# Mutating a minibinder against a Paenibacillus ankyrin repeat protein

Target, an ankyrin repeat domain-containing protein from Paenibacillus (possibly a single domain of it): MCWGWTALHQAVDLSIDGTLQTGGSPGEEPVDILEYLLDRGADVHITDSKGSSPIDVAMSYKSEKIVQFLQEYRPVQPD

Starting binder, 92 residues: NIIKELIKIVEKNIKEAKDDKELRDDLEELKNLLKELANASSGSKIRRIILIVIQIAVKILRKIEKLYKKYKSIPESEYDIMYIIEILLAAQ

The site was mostly helical. It combined a nonpolar patch (target A11, L14, P30, I33, Y36 and L37) with acidic residues (D13, D17, D32, E35 and D39) and the basic R40. The starting binder met it mainly with helices 3 and 4.

All structures and changes in binding came from computation, not experiment. Each variant added one mutation to the baseline, meaning the leading design at that point, and was compared with it.

## Variant 1: I54->F

Binder I54, in helix 3, rested against target I33. The predicted effect of phenylalanine was neutral, and the baseline stood. The ring kept I33 and reached L14, but binder Q92 lost its contacts with target Q10 and L14, so gains and losses may have cancelled.

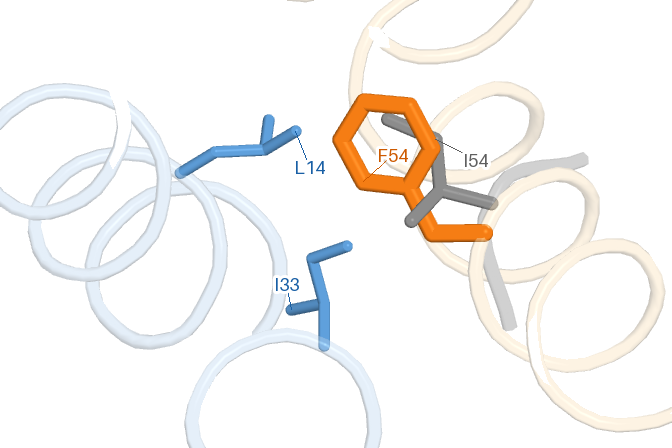
I54->F with target L14 and I33; in close-ups the old side chain is gray, the new one orange and target residues blue. In every panel, a dashed line is a polar contact in that particular model; some don't hold up in repeat predictions, and the text doesn't count them.

## Variant 2: L89->W

In helix 4, binder L89 nestled against target A11, I33 and L37. Tryptophan had a strongly negative predicted effect and was discarded. The binder could no longer be placed reliably on the target, probably because the bulky indole did not fit the space leucine had filled.

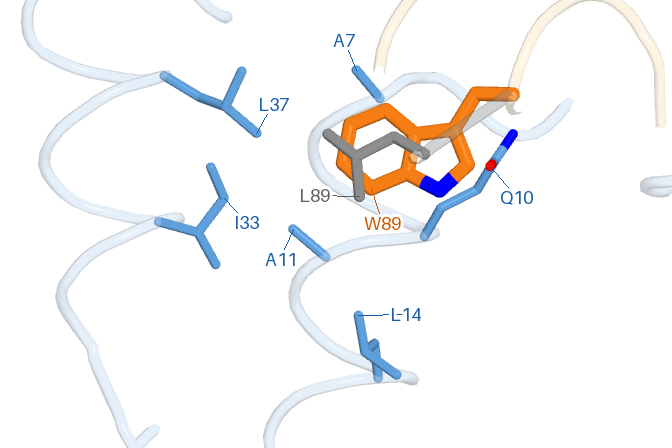
L89->W with target A7, Q10, A11, L14, I33 and L37.

## Variant 3: A90->T

Binder A90, in helix 4, only grazed target Q10. Threonine made no appreciable difference to predicted binding and was not kept. A backbone hydrogen bond to Q10 appeared, but was apparently worth little at the edge of the site.

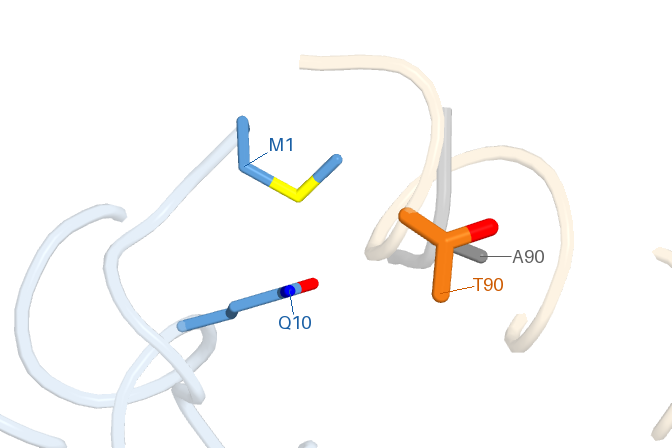
A90->T with target M1 and Q10.

## Variant 4: R47->K

From helix 3, binder R47 formed salt bridges with target D13 and D17. With lysine the predicted effect was neutral, so arginine stayed. K47 bridged only to D17 but also lay along G18 and Q21. Keeping the positive charge and adding this packing may have offset the loss of D13.

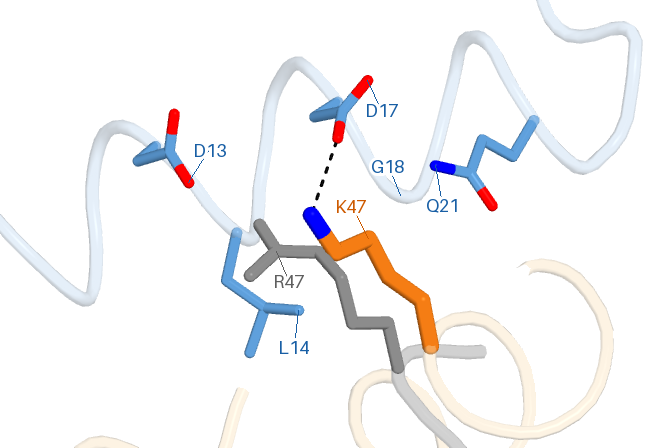
R47->K with target D13, L14, D17, G18 and Q21.

## Variant 5: L89->V

Binder L89 again started in contact with target A11, I33 and L37. The predicted effect was negative, and valine was dropped. It touched A7 and I33 but lost A11 and L37. Together with the tryptophan result, this suggested a nonpolar pocket sized for leucine.

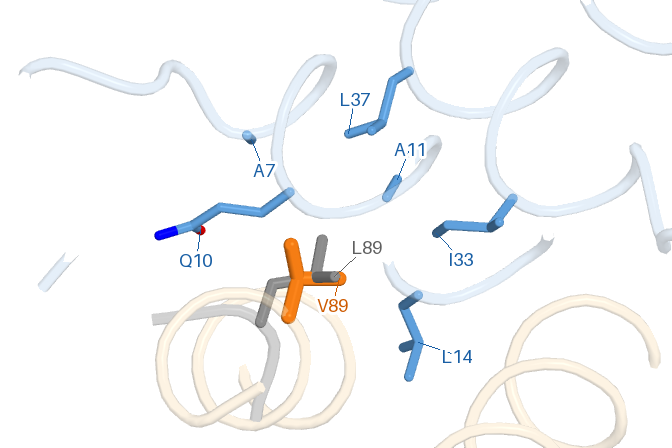
L89->V with target A7, Q10, A11, L14, I33 and L37.

## Variant 6: I85->L

Binder I85, in helix 4, brushed target I33 and Y36. Predicted binding was essentially unchanged, and so was the baseline. Leucine sat more firmly against both residues, while binder R62 lost its salt bridge to target E35. Either aliphatic isomer seemed acceptable.

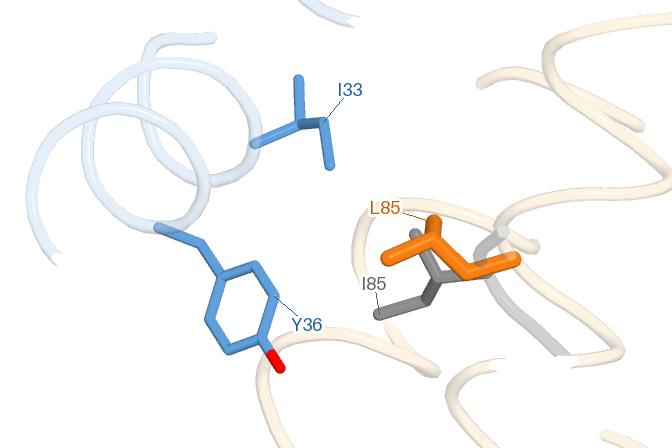
I85->L with target I33 and Y36.

## Variant 7: L61->K

Binder L61, in helix 3, leaned on target Y36. Lysine gave a negative predicted effect and was set aside. It still touched Y36, and salt bridges formed from binder R62 to target D32 and from binder E86 to target R40. The contacts did not explain the decline, though a long, charged side chain may be costly to fit beside the ring.

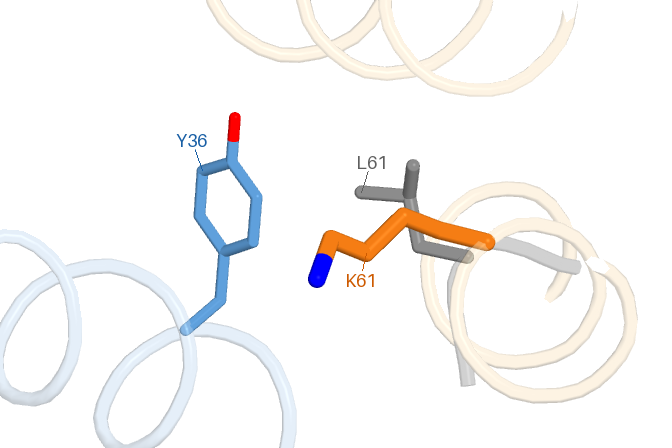
L61->K with target Y36.

## Variant 8: A90->K

Binder A90 had only a glancing contact with target Q10. The predicted effect was negligible, and alanine remained. Lysine made no more contact than alanine had, consistent with a peripheral position where the side chain matters little.

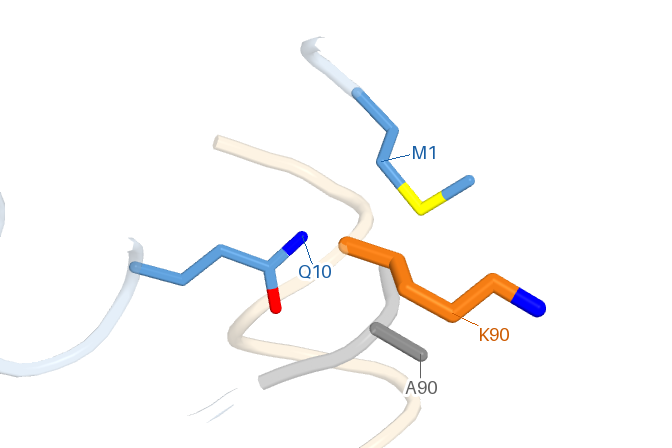
A90->K with target M1 and Q10.

## Variant 9: L51->F

In helix 3, binder L51 lay against target L14 and G18. The predicted effect was positive, and F51 entered the baseline. The ring retained both contacts and extended to S15, T19, T22 and P30. Glycine has no side chain, so G18 probably left a hollow that the flat ring filled more fully than leucine.

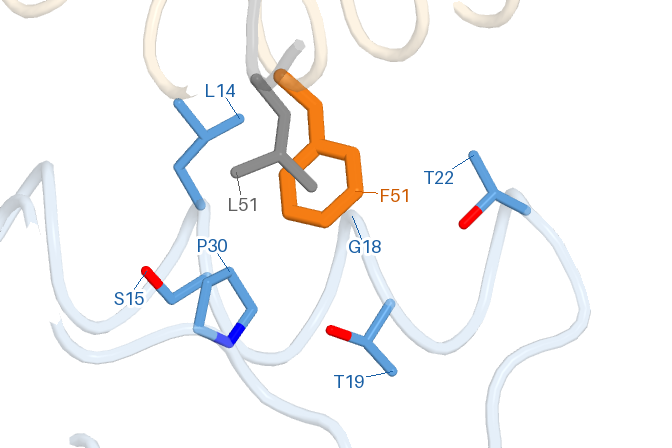
L51->F with target L14, S15, G18, T19, T22 and P30.

## Variant 10: L61->A

Binder L61 bordered target Y36. Shortening it had a positive predicted effect, and A61 was carried forward alongside F51. Alanine still touched Y36, which now also contacted binder R62 and hydrogen-bonded to binder E78. Binder I74 reached target R40, although the R62 salt bridge to target E35 was lost. A small residue may have let the binder settle around Y36, as neither leucine nor lysine could.

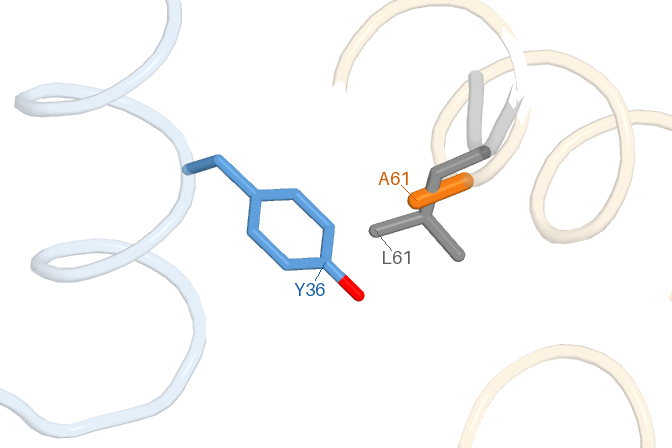
L61->A with target Y36.

## Variant 11: Q55->R

Binder Q55, in helix 3, touched target P30. For arginine the predicted effect was positive, and R55 joined F51 and A61 in the baseline. It kept P30, added I33 and formed a salt bridge with D32. Arginine likely suited this boundary because its aliphatic stem could cover nonpolar surface while its charged tip reached the carboxylate.

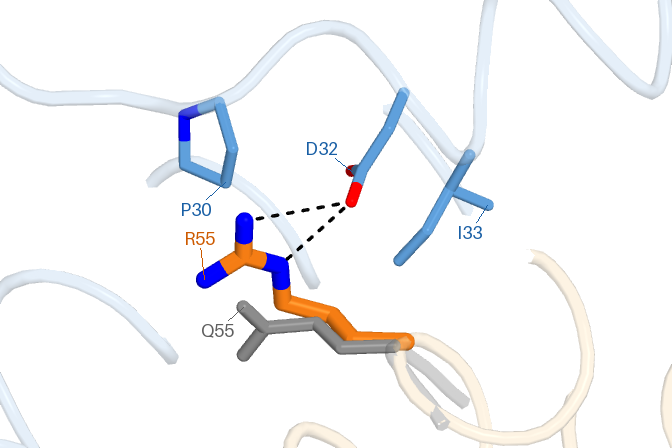
Q55->R with target P30, D32 and I33.

## Variant 12: I74->W

Binder I74, in a loop, rested on target R40. The mutation was predicted to have a negative effect and was not retained. Tryptophan still touched R40, but binder Y79 lost target M1, and binder M82 lost M1 and W3. The large ring may have shifted the neighboring helix 4.

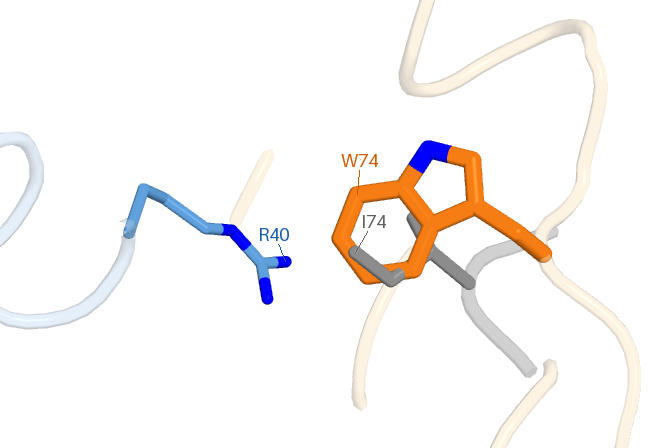
I74->W with target R40.

## Variant 13: I74->T

The same binder isoleucine, lying against target R40, was replaced by a smaller, polar residue. The predicted effect was negative, so I74 stayed. Threonine hydrogen-bonded to R40, but binder Y79, E86 and L89 lost contacts with target M1, G4 and L37, respectively. Both substitutions at 74 disturbed helix 4 contacts, suggesting that isoleucine helped position it.

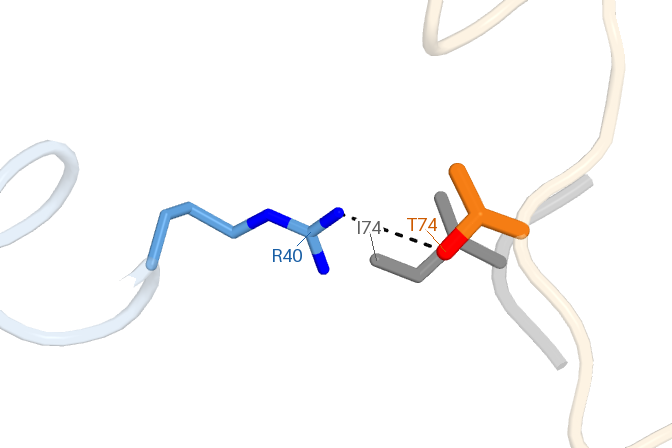
I74->T with target R40.

## Variant 14: K72->P

Binder K72, also in the loop, had no persistent contact with the target. Proline's predicted effect was negative, and the baseline was kept. P72 had no lasting contact either, yet binder E86 lost its hydrogen bond to the target G4 backbone and binder L89 lost target L37. Proline's restricted backbone may have reshaped the loop leading into helix 4.

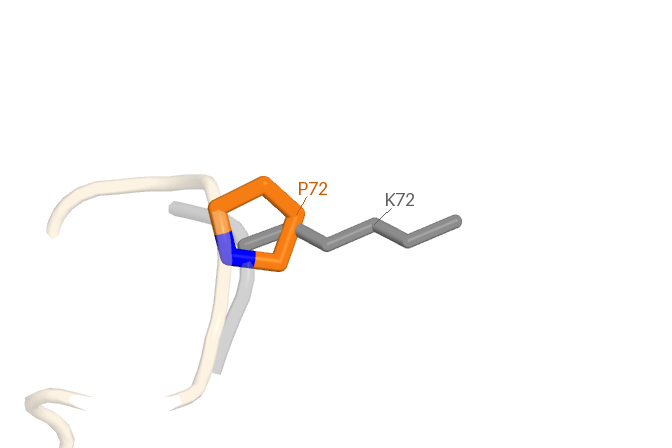
K72->P, with no target residue near enough to be drawn.

## Variant 15: R48->H

Binder R48, in helix 3, ran alongside target Q21 and T22. Histidine proved neutral in the prediction and was not adopted. It touched only T22, while binder I50 lost target L14 and binder F51 lost T22. These particular contacts appeared dispensable.

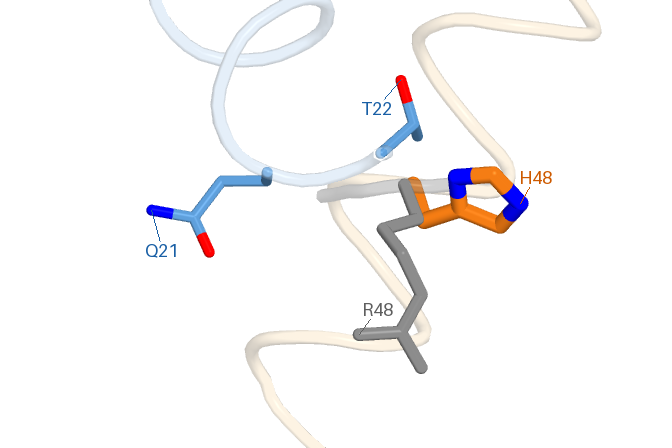
R48->H with target Q21 and T22.

## Variant 16: I85->E

By this stage binder I85 contacted target W3 and Y36. A negative predicted effect ruled out glutamate. E85 kept Y36 but lost W3, and the contacts from binder I74 to target R40 and from binder E78 to target Y36 disappeared. Since leucine had been tolerated earlier, the likely problem was a carboxylate on this nonpolar, aromatic surface.

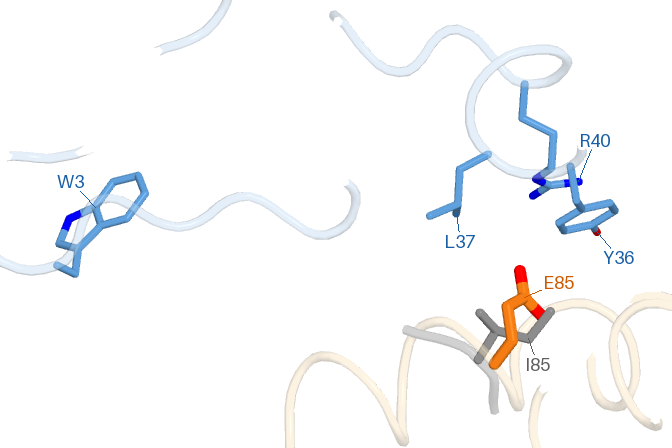
I85->E with target W3, Y36, L37 and R40.

## Final design

The best design was variant 11, carrying L51->F, L61->A and Q55->R. Its predicted binding was far better than that of the start, and its interface was modelled with confidence.

Final sequence: NIIKELIKIVEKNIKEAKDDKELRDDLEELKNLLKELANASSGSKIRRIIFIVIRIAVKIARKIEKLYKKYKSIPESEYDIMYIIEILLAAQ

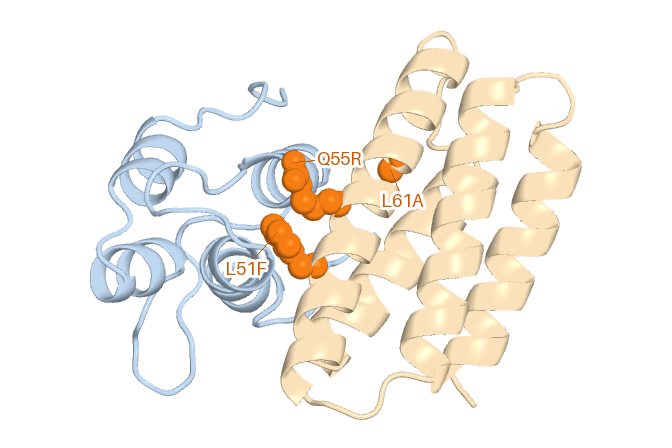
The final complex, with the target pale blue, the binder pale orange and side chains that differ from the start as orange spheres.

## What the target wants

On binder helix 3, the predictions favored an aromatic ring at 51 over target L14, G18 and P30, arginine at 55 beside target D32, and a small residue at 61 against target Y36. Nonpolar binder I54 and V58 covered target I33. Binder R47 paired with target D13 and D17, and binder R62 with target D39, so positive charge appeared to suit the acidic rim.

On helix 4, they favored leucine at 89 against target A11 and L37, and an aliphatic residue at 85 near target W3 and Y36. Binder E78, M82 and E86 also contributed contacts but were never varied. In the preceding loop, isoleucine was preferred at 74, beside target R40.

The predictions disfavored tryptophan most strongly at binder position 89, along with valine at 89, lysine at 61, glutamate at 85, tryptophan or threonine at 74, and proline at 72. The substitutions tried at 47, 48, 54 and 90 made little difference.